Target, subunit C of a bacterial NADH-quinone oxidoreductase: MSNVTRERVTAQFGDKILATTEHFGELAFVIDKSTIVALARFLRDDVALKYVHLSDITATDWPQREKRFEVIYHLYSYDLTEYVRFKVHVADKESVPTLTGEWDTANWLEREVFDLFGVPFDGHPDLRRILLWDEFEGHPLRKDYPLTYETPQFTYNKDLPPEVIK

Starting design, an 82-residue minibinder: GEEELKKIIKYALDLAKEIKKETEDLDENGTLYKQDIFDKDGNAKYRIRIIKVGKEVWLFVLVRDEKSKDPFDFYLYFFIIN

The two are predicted to dock like this:
Amino acid sequence: MSNVTRERVTAQFGDKILATTEHFGELAFVIDKSTIVALARFLRDDVALKYVHLSDITATDWPQREKRFEVIYHLYSYDLTEYVRFKVHVADKESVPTLTGEWDTANWLEREVFDLFGVPFDGHPDLRRILLWDEFEGHPLRKDYPLTYETPQFTYNKDLPPEVIK
Amino acid sequence: GEEELKKIIKYALDLAKEIKKETEDLDENGTLYKQDIFDKDGNAKYRIRIIKVGKEVWLFVLVRDEKSKDPFDFYLYFFIIN
């Protein structure tokens, strides 16, 4: 973990940083969704930080919470040789601003989160399912996704793996 | 080409079967594995995603459509691991 990241982010954003955590040397900031774009830009562009690589966007589901989804952004700095994360919490159907204006790779990563959890991304140029097909019902990484599931009409038979397809 | 794709799919299937064995005790949905495989220019050519849905393990293998102008066009191979 780099003390420079904590110091510069705290100085720049002040009380907009709702919490700071550190686990196994990996720093994470908790913010409101309104701060996502500004924080991402700062982490990328600050001359001492240069977290230029958006390596992943992931999510977790906490169904007991009003803001049930935690969306997690993973950035990497080649100069610091470190990762940093920031996290936002949103309710079901509450949108998160897109980062596709900042990184092309956000396009795919946001579609994965949308597909698997159902979190919408405001301003995404083409927000649609990417892993599952359009007719698929539901979002399989939600904790309340049914234990039995139904595959669409063109899904492979689950008793026979598709590796027998030519 | 087609031979490389067959090797990637075989690799992904073997990996998903191992992960299914290792995660049989888990009863929560979640991402079990993510891997991107890049070409020499640093562009993702294959993407592997393995997720847990109930007792099942689902495998996605995404293959870039190199002839498409859209960098986000891909072919999907989808498997439910027995």

The site spans the target's helical residues N107, W108 and E112, a stretch of loop from L131 to Y149, and the C-terminal tail. The binder meets it with a four-stranded sheet. Binder R47, L62, F72 and F74 surround target W108, while binder I51, V53, W58, F60 and F78 cover the target's hydrophobic loop residues. Binder K34 and R49 form salt bridges with target E112, and K34 also pairs with target D56.

All structures and binding outcomes described here are computational predictions, not measurements. Each round mutates the binder, starting from the best design so far, and is judged against that design.

## Round 1: L62M and F79Y

Together, L62M and F79Y leave the modelled interaction about as strong as before, and neither is kept. On strand 3, M62 retains the leucine's contact with target L131 but trades target W108 for I130. On strand 4, Y79 rests against target I165 instead of P162. Binder Y75, L76 and F78 also pick up contacts along the target's tail, with no net benefit.

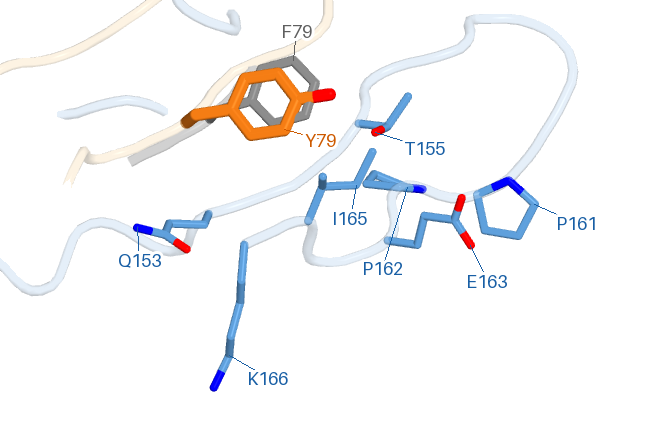
F79Y near target P162 and I165, with the old side chain in gray, the new one in orange and target residues in blue. Each close-up shows one of several predicted models, with close polar atoms joined by dashes; only those that persist from model to model count as bonds in the text.

## Round 2: L62M

L62M alone gives an equivalent predicted binder and is not retained. The methionine again lies against target I130 and L131 and leaves W108. A flexible, nonpolar side chain of similar size seems to serve this hydrophobic patch as well as leucine does.

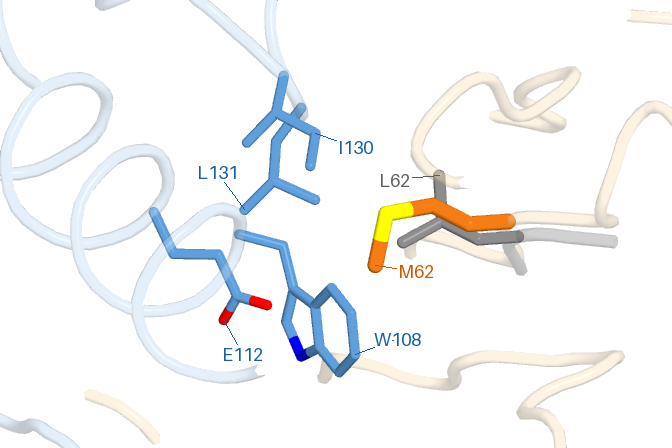
L62M among target W108, E112, I130 and L131.

## Round 3: F72W

F72W makes no appreciable difference to the modelled interaction, so the starting design stays. This loop residue touches target N107 and W108 as either phenylalanine or tryptophan. The larger ring reaches no new partner, which may be why it adds nothing.

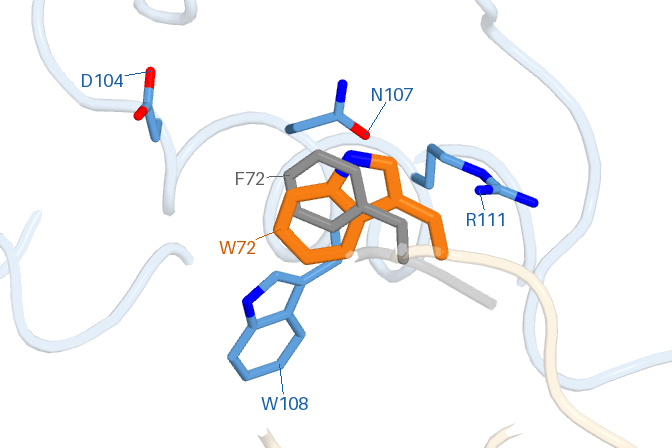
F72W beside target N107, W108 and R111.

## Round 4: F79K and N82E

With F79K and N82E, the modelled interaction gets weaker, and the pair is dropped. K79 gives up the phenylalanine's packing on target P162 and instead touches and hydrogen-bonds to target T151. The terminal residue 82 has no consistent contact in either form. The binder also shifts on the target, separating binder F72 from target N107 and binder F78 from target W133. These losses may account for the decline, but it cannot be assigned to either mutation.

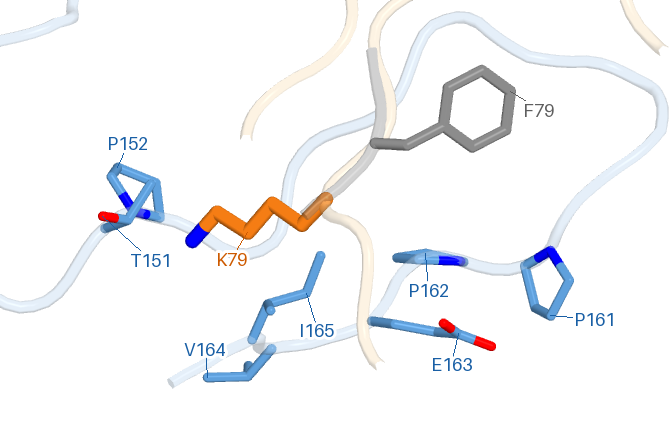
F79K with target T151, P162 and neighbouring tail residues.

## Round 5: E56R

Predicted binding holds steady with E56R, which is not carried forward. The strand 3 glutamate packs against and hydrogen-bonds to target Y149, whereas the arginine only grazes target Q153. Elsewhere, binder L13, W58 and L76 gain contacts with target I165, T151 and Y156, respectively. Either the link to Y149 contributes little or these gains offset its loss.

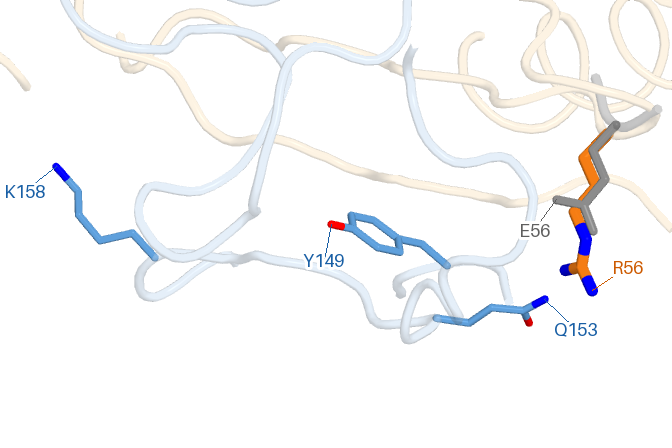
E56R near target Y149, Q153 and K158.

## Round 6: F74W

F74W is neither a better nor a poorer predicted binder, and F74 stays. Both rings lie against target W108 from strand 4. As at position 72, extra aromatic surface fits but finds no additional partner.

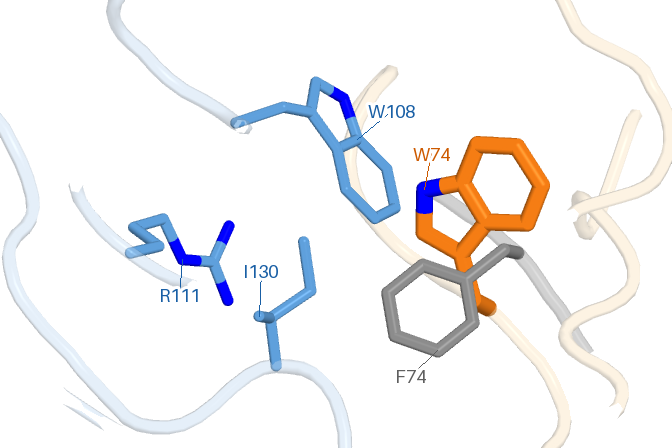
F74W next to target W108, R111 and I130.

## Round 7: N29Y

N29Y strengthens the modelled interaction and becomes the best design so far. The asparagine, on strand 1, hydrogen-bonds to the backbone of target P140 and R142 and touches L141. The tyrosine gives up those bonds and packs against target L141 and K143. Binder E28 loses its salt bridge to K143, while binder F78 gains contact with target F154.

A ring can cover both a leucine and the nonpolar stem of a lysine. That burial plausibly outweighs the lost polar contacts, for which water can compete.

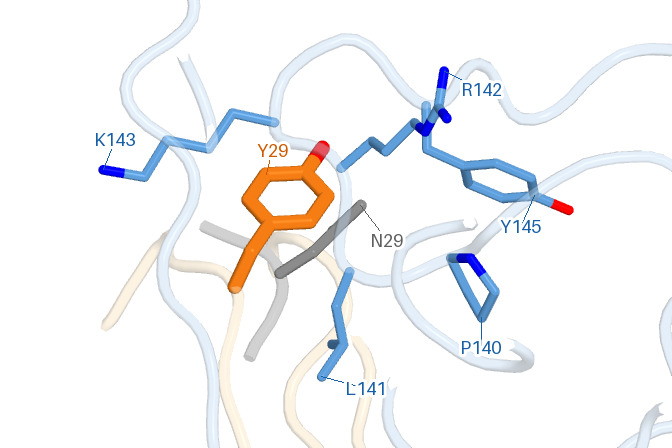
N29Y against the target loop containing P140, L141, R142 and K143.

## Round 8: D65P and F79L

Combining D65P with F79L leaves predicted binding essentially level, so the N29Y design stands. Proline removes the salt bridge between the binder's loop and target K166 and makes no lasting contact of its own. F79 lies against target Y156 and P162 in the best design so far, but L79 only brushes target Q153. The binder shifts, bringing its Y29 onto target R142 and its Y77 onto target I165, which may compensate.

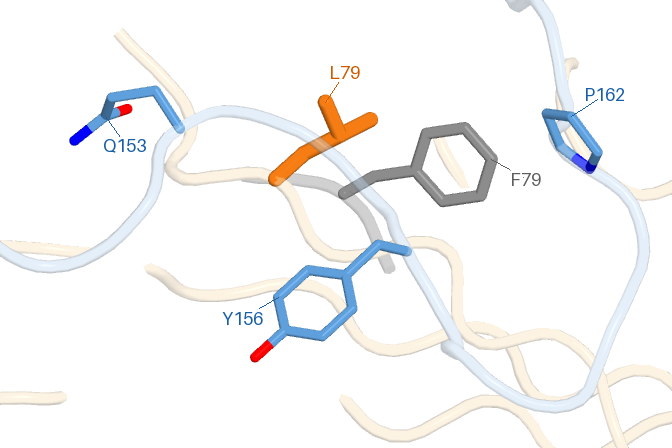
F79L near target Q153, Y156 and P162.

## Round 9: L76F and F79E

The modelled interaction is much the same with L76F and F79E, and neither is adopted. On strand 4, L76 packs on target I165 and shares a backbone hydrogen bond with it. F76 keeps the packing and reaches target W133, but lacks that bond. E79 stays against target Y156 and loses P162, while binder L62 gains target I130. The pair may balance out, though a ring at position 79 appears dispensable.

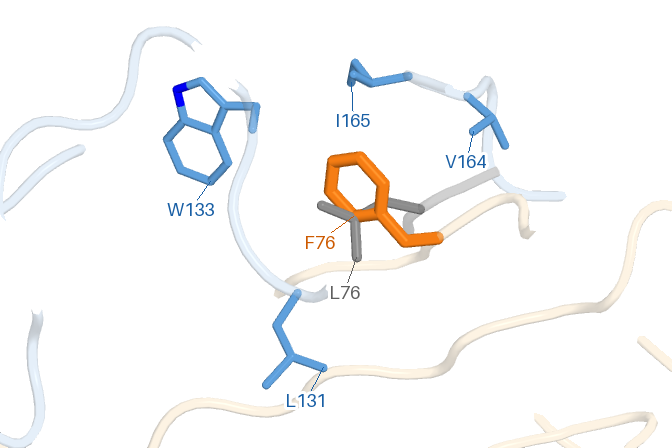
L76F among target L131, W133, V164 and I165.

## Round 10: L76V

L76V yields a better predicted binder and is carried forward alongside N29Y. The position's packing and backbone hydrogen bond both move from target I165 to target Y156, so a different part of the tail lies along strand 4. Binder Y29 also gains target R142, and binder L62 gains target I130.

Valine is branched at its β-carbon and favors extended strands more than leucine or phenylalanine does. It may therefore steady the sheet's edge for pairing with the tail, although the contacts alone do not establish this.

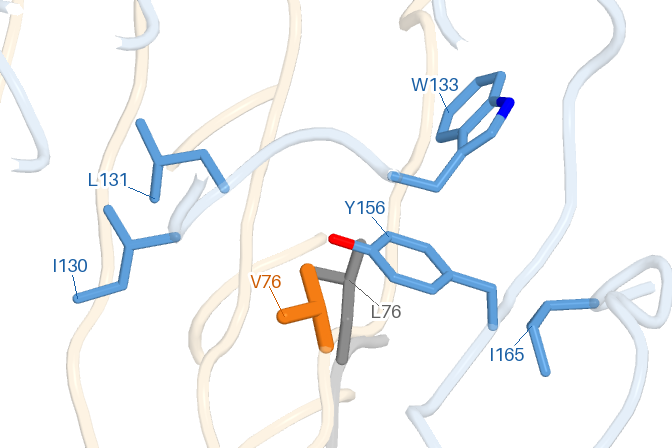
L76V with target W133, Y156 and I165.

## Round 11: Y75L

Y75L has no clear effect on predicted binding and is set aside. The strand 4 tyrosine touches target N157 and hydrogen-bonds to target D159. Leucine cannot make that side-chain bond and settles against target I165, while binder F79 gains target P161. The tail seems able to exchange one set of contacts for another at little cost.

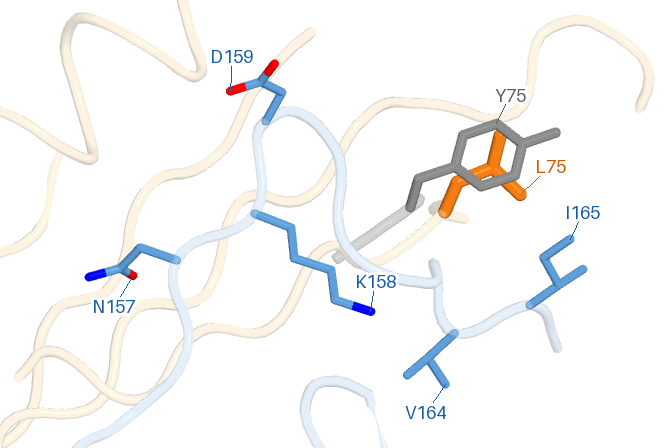
Y75L near target N157, D159 and I165.

## Round 12: F60Q

F60Q makes the modelled interaction far weaker and is discarded. From strand 3, the phenylalanine covers target L131 and L132. Glutamine still touches L131 and hydrogen-bonds to its backbone, but loses L132. New contacts from binder E56 to target L147 and from binder F78 to target L132 do not rescue the design. The likely cost is the replacement of a well-buried ring with a polar amide, whose hydrogen bond does not repay the lost hydrophobic packing.

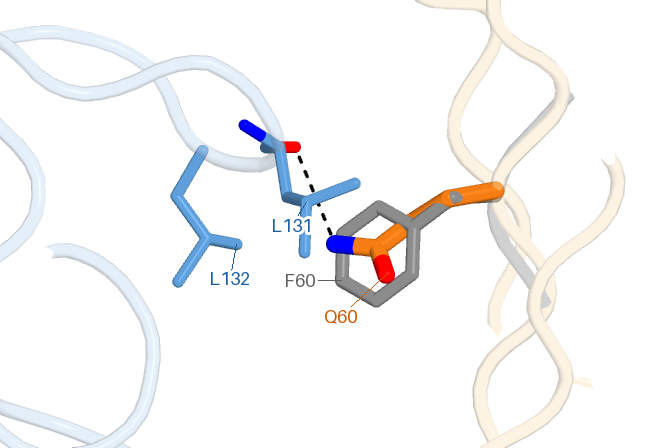
F60Q facing target L131 and L132.

## Round 13: D70E

With D70E, predicted binding is effectively unchanged, and the aspartate remains. D70, in a binder loop, forms a salt bridge with target R128 but also sits near the like charge of target D126. The longer glutamate engages neither consistently, so an attraction and a repulsion may be cancelled together.

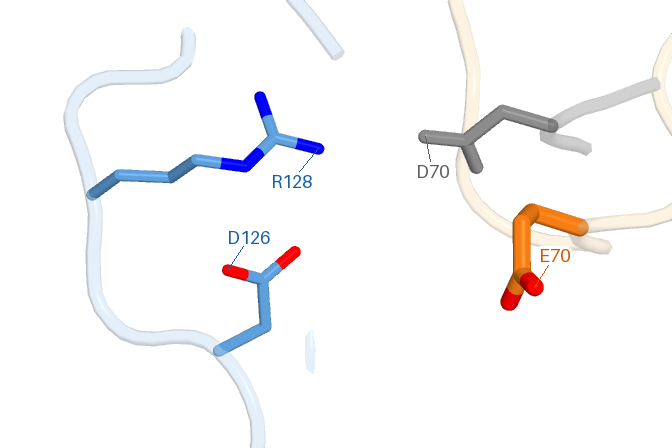
D70E near target D126 and R128.

## Round 14: L62Y

L62Y produces a much poorer predicted binder and is not kept. The tyrosine preserves the leucine's contacts with target I130 and L131, and adds packing and a hydrogen bond to target E112. The contact pattern alone does not explain the drop. Since methionine is tolerated here, the rigid ring may be too bulky, or its hydroxyl may disturb the pairing of target E112 with binder K34 and R49.

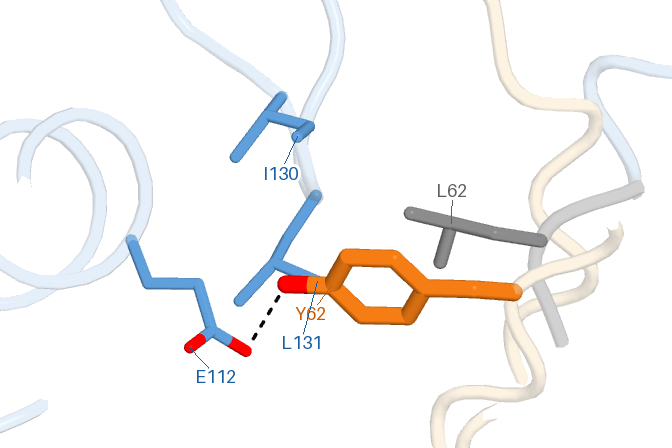
L62Y among target E112, I130 and L131.

## Round 15: I80F

The modelled interaction neither gains nor loses noticeably with I80F, so the isoleucine is retained. I80, near the end of strand 4, packs against target T151, while the phenylalanine only skims target P152. This peripheral contact appears to contribute little.

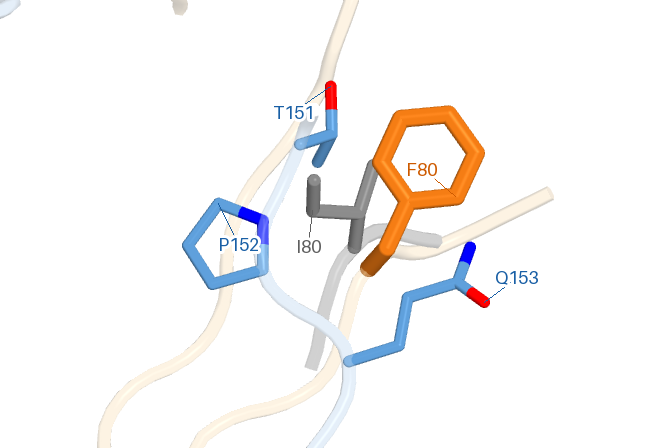
I80F beside target T151, P152 and Q153.

## Round 16: Y75Q

Y75Q gives a comparable predicted binder and is not taken further. The tyrosine's contacts with target N157 and D159 disappear, the glutamine finds no stable partner, and binder Y29 loses target R142. Together with Y75L, this suggests that the interface depends little on the side chain at position 75.

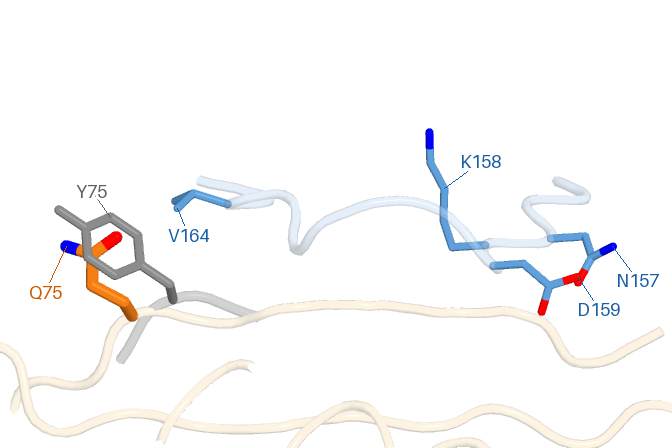
Y75Q near target N157, D159 and V164.

## Round 17: F72D and F78R

The modelled interaction gets stronger with F72D and F78R, and both join N29Y and L76V in the best design so far. D72 still touches target W108, but loses the phenylalanine's contact with target N107 and the backbone hydrogen bond to target R111. On strand 4, R78 preserves the packing on target W133 and F154 and extends it to I165. It also hydrogen-bonds to the backbone of target L131 and forms a salt bridge with target E163.

Nearby, binder W58 and F60 gain target F154, and binder L62 exchanges target I130 for W108. Binder D70 moves away from both target D126 and R128. Arginine can lie against aromatic rings while its charged tip binds polar groups, so it may tie the target's loop and tail together. Neither mutation is tested alone, however, and the gain belongs to the pair.

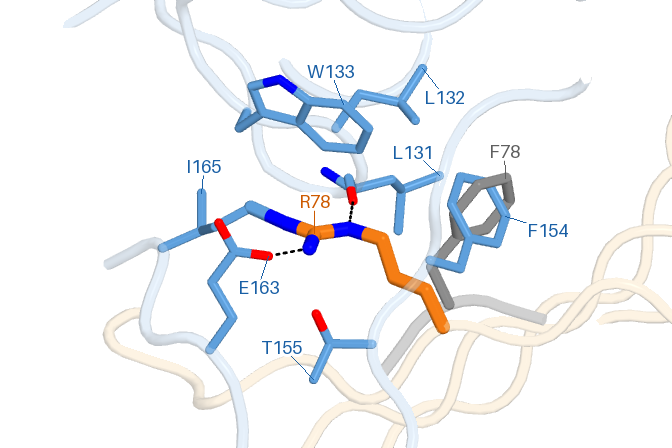
F78R among target L131, W133, F154, E163 and I165.

## Round 18: L13V

L13V leaves the strength of the modelled interaction about where it was and is not adopted. L13, on the binder's helix, touches target Y156, which the shorter valine no longer reliably reaches. Binder R49 gains contact with target W108. The helix contact seems to be a minor one.

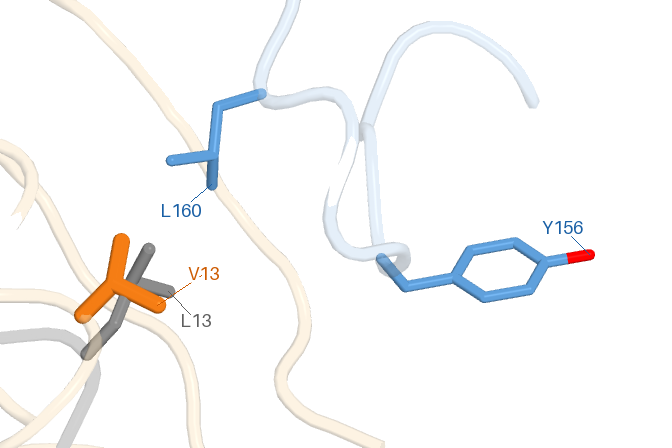
L13V near target Y156 and L160.

## The final design and the target's preferences

The best design overall comes from round 17 and carries N29Y, F72D, L76V and F78R. It is a far better predicted binder than the starting design, and its interface is modelled with confidence.

Final sequence: GEEELKKIIKYALDLAKEIKKETEDLDEYGTLYKQDIFDKDGNAKYRIRIIKVGKEVWLFVLVRDEKSKDPDDFYVYRFIIN

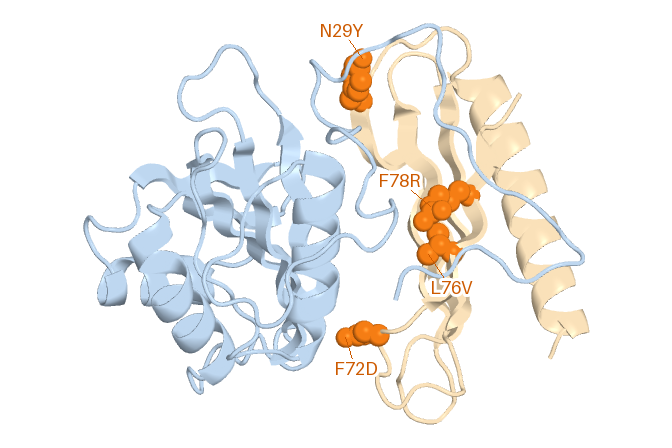
The final complex, with the target in pale blue, the binder in pale orange and the side chains that differ from the start as orange spheres.

The predictions favor a hydrophobic centre on strand 3, with phenylalanine at binder position 60 over target L131 and L132, and leucine or methionine at 62. Glutamine at 60 and tyrosine at 62 are the substitutions most clearly to avoid, even though each adds a hydrogen bond. Binder I51, V53 and W58 cover the target loop around P140, while binder K34 and R49 pair with target E112 and binder R47 rests on target W108. These contacts persist in the final design but are not tested by mutation.

Around that centre, the predictions favor tyrosine at 29, against target L141 to K143, and valine at 76, along the target's tail. The tail's placement varies between models: in the final design, binder V76 pairs with the backbone of target E163 and packs on I165. Arginine at 78, amid target W133, F154 and E163, is favored in combination with aspartate at 72.

Larger rings at 72, 74 and 80 bring no predicted benefit, and positions 13, 56, 65, 70 and 75 tolerate the changes tried. Position 79 accepts several side chains, although lysine there together with glutamate at 82 is disfavored.